Mutational analysis of an antibody Fv against a KTSC domain-containing protein

The target was a KTSC domain-containing protein from Bacillaceae: MQLQAINSSKIEAVGYDNNGMILRLKFKYITCDYYEVPSEVYRNFMAASSKNGYFTKHIKNSYRYCIV

The starting Fv was: VH: EVQLVQSGAEVKKPGSSVKVSCKASGGSFYYSTFNWVRQAPGQGLEWMGGILLFLDTENYAQKFQGRVTITADESTSTAYMELSSLRSEDTAVYFCARWEYGEDGTTMIWGQGTMVTVSS VL: QSVLTQPPSASGTPGLRVTISCSGSSSKIRLHGFNWYQHLPGTAPKLLIHSDKKRASGVPDRFSGSKSGTSASLAISGLQSEDEADYYCAAYDIRLNTYVFGGGTKLTVL

Co-folded model of the target and the binder:
Amino acid sequence: MQLQAINSSKIEAVGYDNNGMILRLKFKYITCDYYEVPSEVYRNFMAASSKNGYFTKHIKNSYRYCIV
Amino acid sequence: EVQLVQSGAEVKKPGSSVKVSCKASGGSFYYSTFNWVRQAPGQGLEWMGGILLFLDTENYAQKFQGRVTITADESTSTAYMELSSLRSEDTAVYFCARWEYGEDGTTMIWGQGTMVTVSS
Amino acid sequence: QSVLTQPPSASGTPGLRVTISCSGSSSKIRLHGFNWYQHLPGTAPKLLIHSDKKRASGVPDRFSGSKSGTSASLAISGLQSEDEADYYCAAYDIRLNTYVFGGGTKLTVL
Repeated sequence: MQLQAINSSKIEAVGYDNNGMILRLKFKYITCDYYEVPSEVYRNFMAASSKNGYFTKHIKNSYRYCIV
Repeated sequence: EVQLVQSGAEVKKPGSSVKVSCKASGGSFYYSTFNWVRQAPGQGLEWMGGILLFLDTENYAQKFQGRVTITADESTSTAYMELSSLRSEDTAVYFCARWEYGEDGTTMIWGQGTMVTVSS
Repeated sequence: QSVLTQPPSASGTPGLRVTISCSGSSSKIRLHGFNWYQHLPGTAPKLLIHSDKKRASGVPDRFSGSKSGTSASLAISGLQSEDEADYYCAAYDIRLNTYVFGGGTKLTVL
């Protein structure tokens, strides 16, 4: 999964595996994979004016995750 | 040196609650997870749950969902596990374990364990 | 049935190699991050291997880990009497959203 850098105070990079529905978020020292994330949620995240805000509101507590 | 020091042994009655503390010294408390693992007499290790501090997110084993609460207090560098509605099969040694993530990679350490005995 | 299955016991001869297996319960199980722990009863567990094959700091290189699909293996070469202990594999089960331990393997050094 390729990561792309983004402009966010907390999230340094993001990747998405559309076939696996896995959203990968890279923070400063920790990378998390979020599972069963619909592609619509990924698109809305990428389109959000505040990516940290979108993450906190719609992703952080809504999907299972693992530290990778 | 980084250490995890847990609170002392406890004897509890069925139906009560126990709260075990795990104080961290050294290292980064913020970029850490704290996990709780127990071992009942004659049994293997059993993960109960954990907390990822910088996201303030908890995850619990399904078996303990609704009975266990894991918290952390960054100002005192202390993690807590509270187990409610105790029964005799909850008699076990309870360990805390910390994964720390940083510029120099990942490290992992365990506390010394806390014996909790549940008896009438 | 346990998510991770280990043989309940294993034995090895000093100086030789022993392996301990850890098997996922089905080919459909999704596991991440096999870890291996050494546990001497009465003490805290000790991390040996994390991230499938990475040795923890201070762990001798005679300990090694490997993964194949939903299964993992711990190998101990140059077996020593102090290696007699309980050994646990563990991994994150993505579907159940939980970290799981295998049942443990009691290793005897003969």

All structures and binding changes described here were predicted by a computational model, and none was observed experimentally. Numbering runs sequentially along each chain. Binder residues are marked heavy or light, and unmarked residues belong to the target.

The site comprised mainly strands and loops, with F55 contributed by a helix. CDR-H1 and CDR-H3 lay against Y29 and I30, while CDR-H2 covered a largely hydrophobic surface including F27, F55, Y65 and I67. The light chain met Y35 and the stretch from R64 to V68. Each variant was made from and compared with the incumbent, the best design so far, initially the starting Fv.

(1) The variant with L to I at heavy position 55 and Y to I at heavy position 101 was predicted to lose much of its affinity. Heavy L55 had rested against target F27 and F55, with a backbone hydrogen bond to K60, and heavy Y101 had spanned Y29, I30 and I67. The variant could not be placed reliably on the target, so new contacts could not be assigned or either mutation singled out.

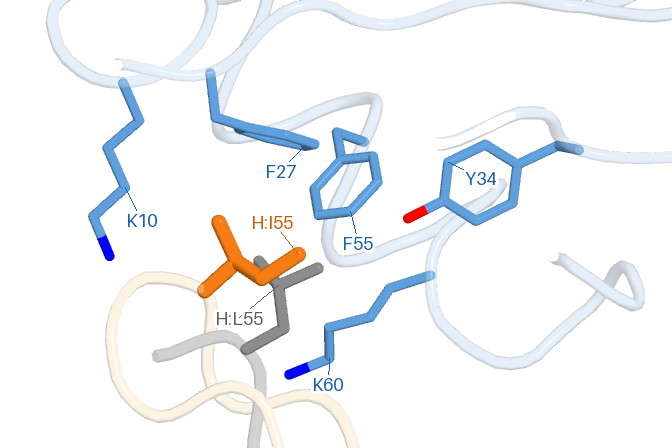
L to I at heavy position 55, with the old side chain gray, the new one orange, and target residues including F27, F55 and K60 blue. The close-ups each come from a single predicted structure, whose polar contacts are dashed; some don't hold up in repeat predictions, and the text doesn't count them.

(2) Combining F to W at heavy position 54, L to F at heavy position 55 and I to K at light position 94 was computed to be highly unfavorable for binding. Heavy F54 had contacted F27 and I30, while light I94 had touched Y35 and bonded to R64 through its own backbone. No dependable binding mode emerged. Larger rings may have crowded F27, or lysine may have been a poor partner for Y35.

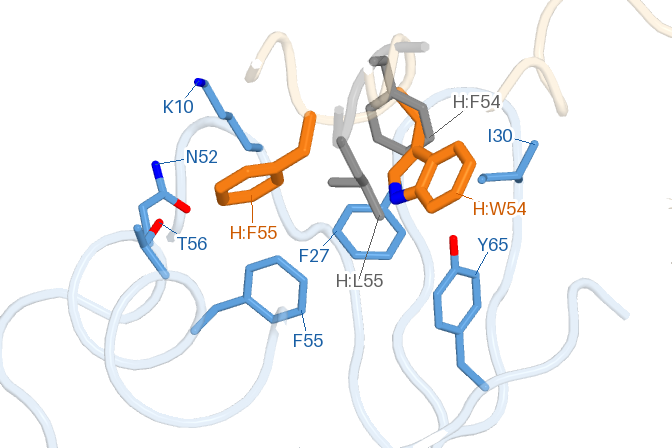
F to W at heavy position 54 and L to F at heavy position 55, with target F27, I30 and F55.

(3) Given T to I at heavy position 33, the model expected diminished binding. This CDR-H1 threonine had only grazed I67, whereas isoleucine packed against it. The added hydrophobic contact left the decline unexplained.

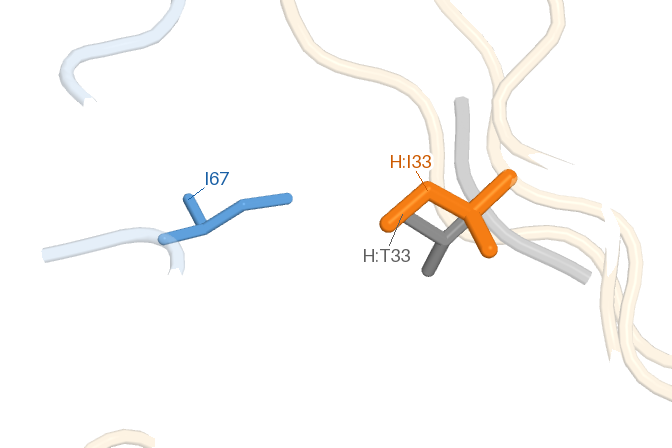
T to I at heavy position 33, with target I67.

(4) With E to F at heavy position 103, H to Y at light position 32 and Y to I at light position 92, predicted affinity declined from the incumbent's. Heavy position 103 lost its contact with Y29. Light Y32 exchanged C66 and V68 for Y35 and E36, hydrogen bonding to the latter. Light I92 still touched C66 but, lacking a side-chain donor, could not bond to the Y65 backbone. Gains elsewhere, including a salt bridge from light R30 to E36, apparently did not compensate.

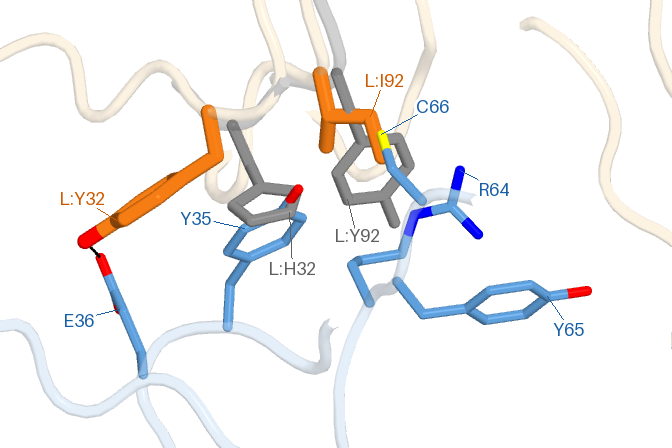
Y to I at light position 92 and H to Y at light position 32, with target Y35, E36, Y65 and C66 and the old binder overlaid on the new pose.

(5) Y to D at heavy position 101 made the binder inferior to the incumbent in modelled binding. Aspartate retained only Y29 of the tyrosine's three partners. Heavy L52 and heavy W99 picked up I30 and I67, respectively, but heavy E103 and light H32 lost their packing. A short, charged side chain probably could not replace a ring lying across two isoleucines.

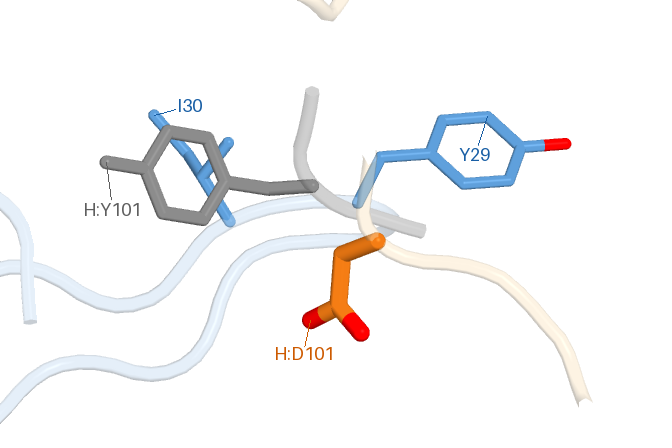
Y to D at heavy position 101, with target Y29 and I30 and the old binder overlaid on the new pose.

(6) The variant with R to K at light position 95 roughly kept its predicted affinity, and the incumbent stood. Both residues hydrogen bonded to R64 through their own backbone, which likely made the side chain unimportant.

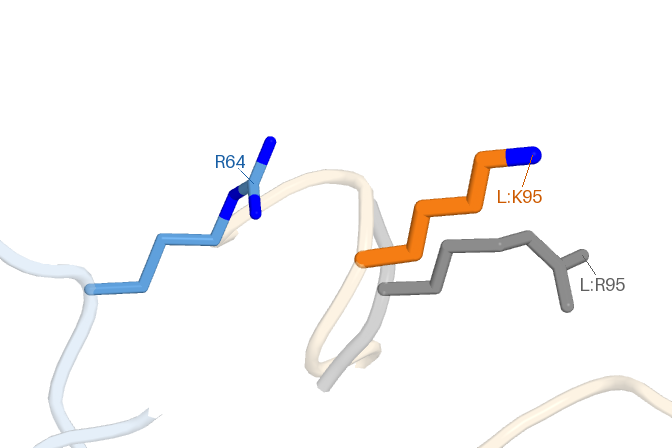
R to K at light position 95, with target R64.

(7) L to W at heavy position 55 had an unfavorable computed effect on binding. Tryptophan still met target F27 and F55 and leaned on K60, but the backbone hydrogen bond to K60 disappeared. Nearby, heavy T57 lost K60 and traded its hydrogen bond to Y65 for packing. The bulky indole may have disturbed the seating of CDR-H2.

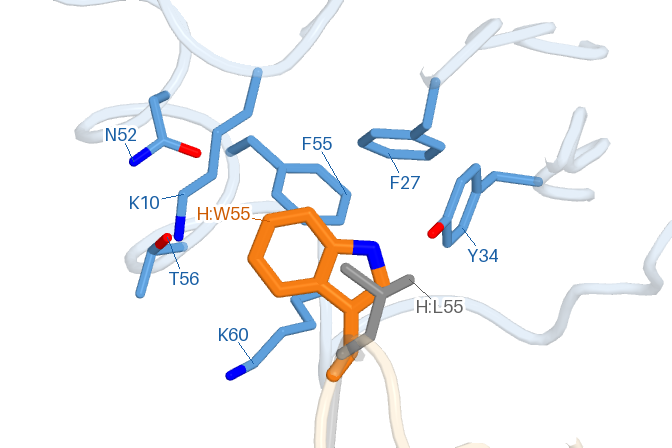
L to W at heavy position 55, with target F27, F55 and K60.

(8) Given F to D at heavy position 54 and Y to V at light position 92, the model expected greatly diminished binding. It found no trustworthy arrangement of the complex. Aspartate brought charge to a position that had faced nonpolar F27 and I30, and valine lacked the hydroxyl that had bonded to the Y65 backbone. Either could have contributed.

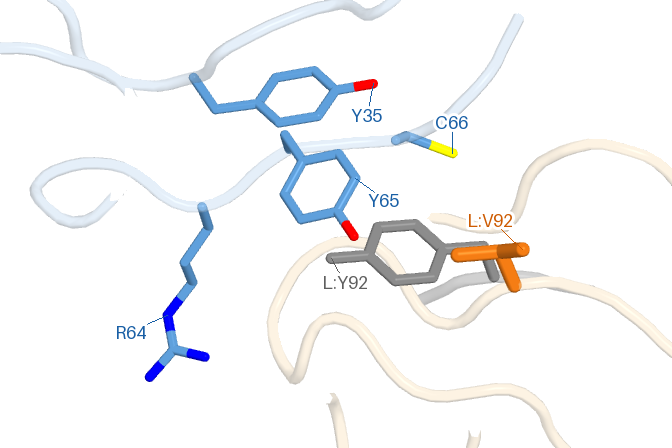
Y to V at light position 92, with target Y35, R64, Y65 and C66.

(9) With R to S at light position 95, predicted affinity showed no real departure from the incumbent's, and the mutation was not retained. Serine lost the backbone hydrogen bond and merely brushed R64, suggesting that even this bond contributed little.

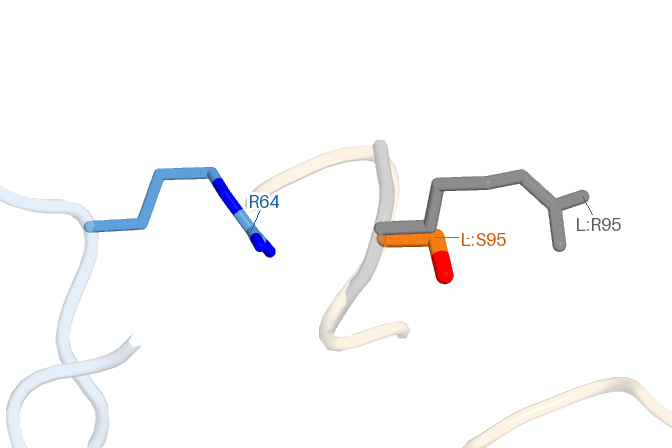
R to S at light position 95, with target R64.

(10) E to W at heavy position 103 left the binder far inferior to the incumbent in predicted binding. Glutamate had packed against Y29, but tryptophan only skimmed K28 and Y29. Heavy Y31 also lost K28, and heavy L52 lost Y65 and I67. The large ring seemingly found no place of its own and unsettled the other heavy-chain loops.

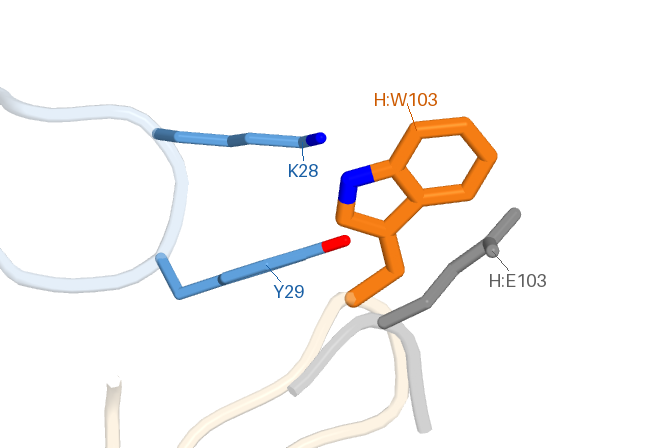
E to W at heavy position 103, with target K28 and Y29.

(11) The variant with L to Q at heavy position 55, G to W at heavy position 102 and H to V at light position 32 lost a great deal of modelled affinity. The binder shifted on the target. Heavy Q55 left target F27 and F55 to hydrogen bond with Y34 and the K60 backbone. Heavy W102 made no lasting contact where glycine had grazed Y29, and light V32 met Y35 instead of C66 and V68. Polar bonds may have been a poor exchange for hydrophobic packing, although no mutation was isolated.

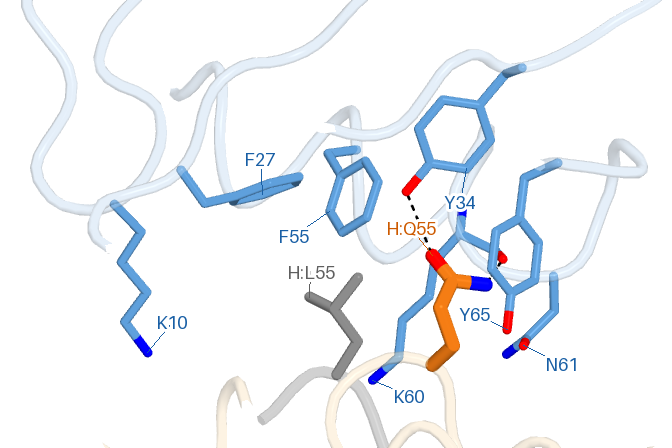
L to Q at heavy position 55, with target F27, Y34, F55 and K60.

(12) Pairing T to I at heavy position 57 with N to Q at light position 97 was computed to be favorable for binding, and this variant became the incumbent. Heavy I57 kept K60 and replaced threonine's hydrogen bond to Y65 with packing, while heavy N59 now bonded to Y65. Light Q97, one methylene longer, retained R64 and reached Y65, packing against it and bonding to its backbone as light Y92 ceased to. Light H32 gained a bond to the I67 backbone. Fuller enclosure of Y65 plausibly helped, but the credit could not be divided between the mutations.

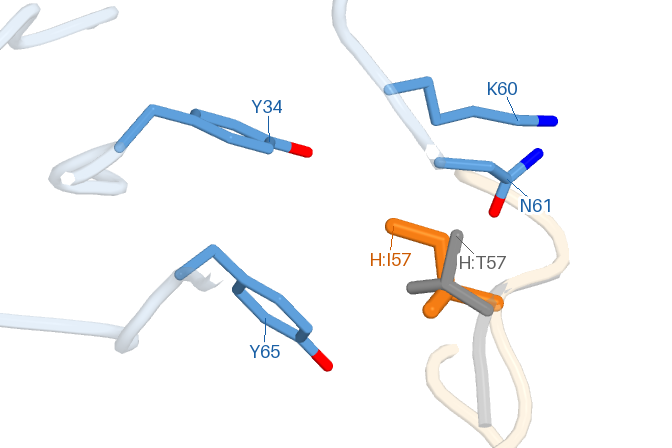
T to I at heavy position 57, with target Y34, K60, N61 and Y65.

(13) Given Y to F at heavy position 31, I to V at heavy position 57 and Y to V at heavy position 101, the model expected weaker binding than the new incumbent's. Heavy F31 kept K28 and Y29 and added K10. However, heavy V57 no longer reached Y65, and heavy V101 lost I30 and I67. Reduced hydrophobic coverage by the two valines was a likely, though unproven, cause.

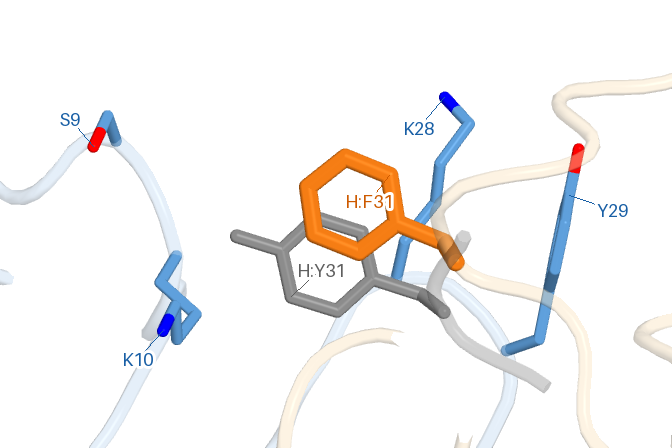
Y to F at heavy position 31, with target K10, K28 and Y29 and the old binder overlaid on the new pose.

(14) With F to L at heavy position 54, predicted affinity improved over the incumbent's, and the mutation was carried forward. Like phenylalanine, leucine packed against F27 and I30 and hydrogen bonded to K10 through its own backbone. The unchanged contacts did not explain the gain, though the smaller hydrophobic side chain may have fitted more easily.

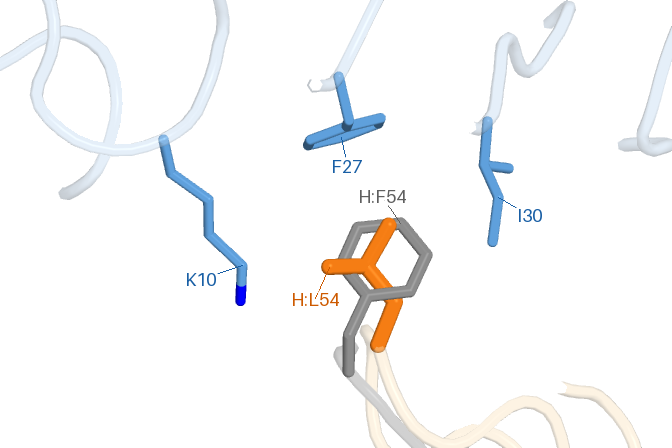
F to L at heavy position 54, with target K10, F27 and I30.

(15) Y to P at heavy position 101 with I to F at light position 94 made the binder far inferior to the incumbent in computed binding. Proline kept Y29 but lost I30 and I67, and may have constrained CDR-H3. Light F94 held Y35 and exchanged C66 for R64. The losses spread to the K60 contacts of heavy L55 and heavy I57 and to the bond from light H32 to I67.

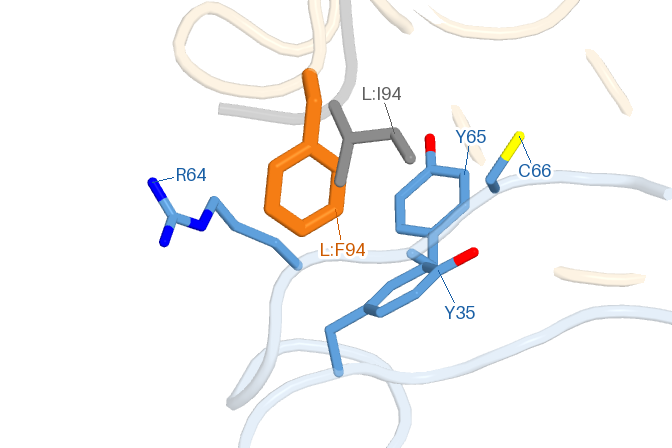
I to F at light position 94, with target Y35, R64 and C66.

(16) The variant with L to I at heavy position 54 and Y to N at heavy position 101 was predicted to lose affinity sharply. Heavy I54 touched K10 and F27 but lost I30 and the hydrogen bond to K10. Heavy N101 engaged only Y29, adding a backbone-to-backbone bond. The withdrawal of both side chains from I30 may have mattered, even though heavy T33 gained contact there.

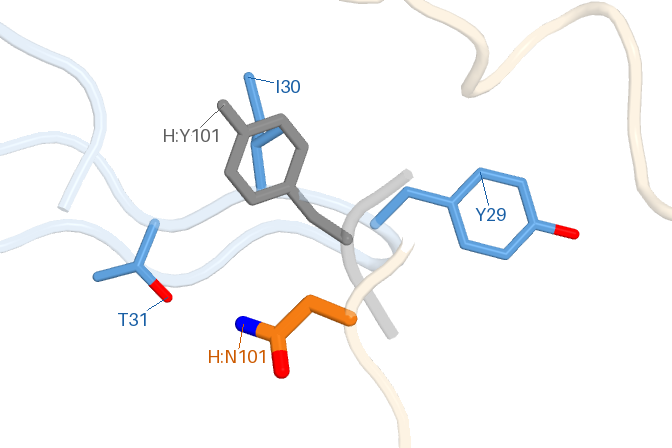
Y to N at heavy position 101, with target Y29, I30 and T31 and the old binder overlaid on the new pose.

(17) Together, L to V at heavy position 53, Y to W at light position 92 and Y to I at light position 99 had a favorable predicted effect on binding, and all were kept. In the incumbent, light Y92 had touched only C66. Tryptophan added packing against Y65 and a hydrogen bond to its backbone, consistent with a broad ring bearing an NH donor. Light R30 gained a salt bridge to E36, while light I94 lost C66. The other two positions had no persistent target contact before or after, but indirect contributions could not be excluded.

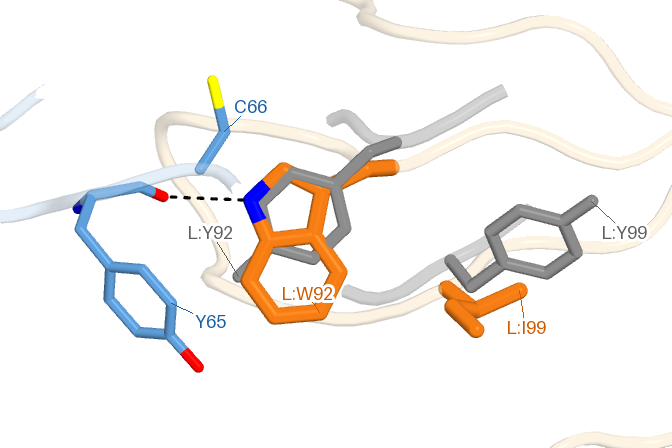
Y to W at light position 92 and Y to I at light position 99, with target Y65 and C66.

Variant 17, which included the mutations of variants 12 and 14, was the best design overall, with a confidently modelled interface and far better predicted binding than the starting Fv: VH: EVQLVQSGAEVKKPGSSVKVSCKASGGSFYYSTFNWVRQAPGQGLEWMGGILVLLDIENYAQKFQGRVTITADESTSTAYMELSSLRSEDTAVYFCARWEYGEDGTTMIWGQGTMVTVSS VL: QSVLTQPPSASGTPGLRVTISCSGSSSKIRLHGFNWYQHLPGTAPKLLIHSDKKRASGVPDRFSGSKSGTSASLAISGLQSEDEADYYCAAWDIRLQTIVFGGGTKLTVL

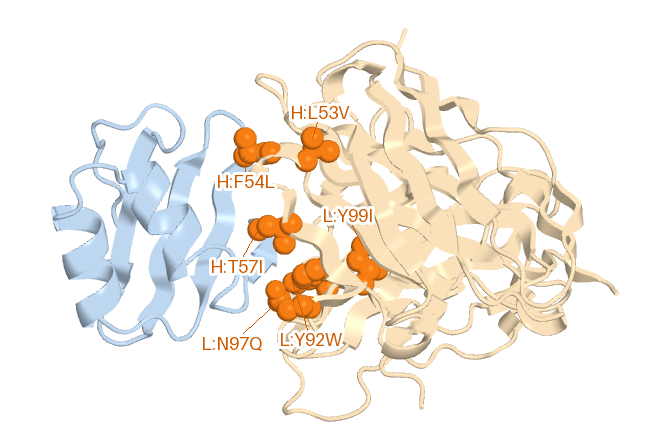
The final complex, with the target pale blue, the binder pale orange and side chains differing from the start as orange spheres.

For this target, the predictions favored medium-sized aliphatic side chains in CDR-H2: heavy L54 against F27 and I30, heavy L55 against target F27 and F55, and heavy I57 against K60 and Y65. They also favored keeping aromatic heavy Y101 across Y29, I30 and I67, with heavy Y31 and heavy E103 sharing Y29. The preferred light chain combined packing with side-chain hydrogen bonds to the target backbone, at Y65 through light W92 and light Q97 and at I67 through light H32. Heavy I57, light W92 and light Q97 were supported only in combinations, and light position 95 tolerated both lysine and serine.

The predictions argued against tryptophan at heavy positions 55 and 103, isoleucine at heavy position 33, and aspartate at heavy position 101. Other smaller residues at heavy position 101, polar residues at heavy positions 54 and 55, and aliphatic residues at light position 92 also appeared only in variants with weaker predicted binding, although always alongside other mutations.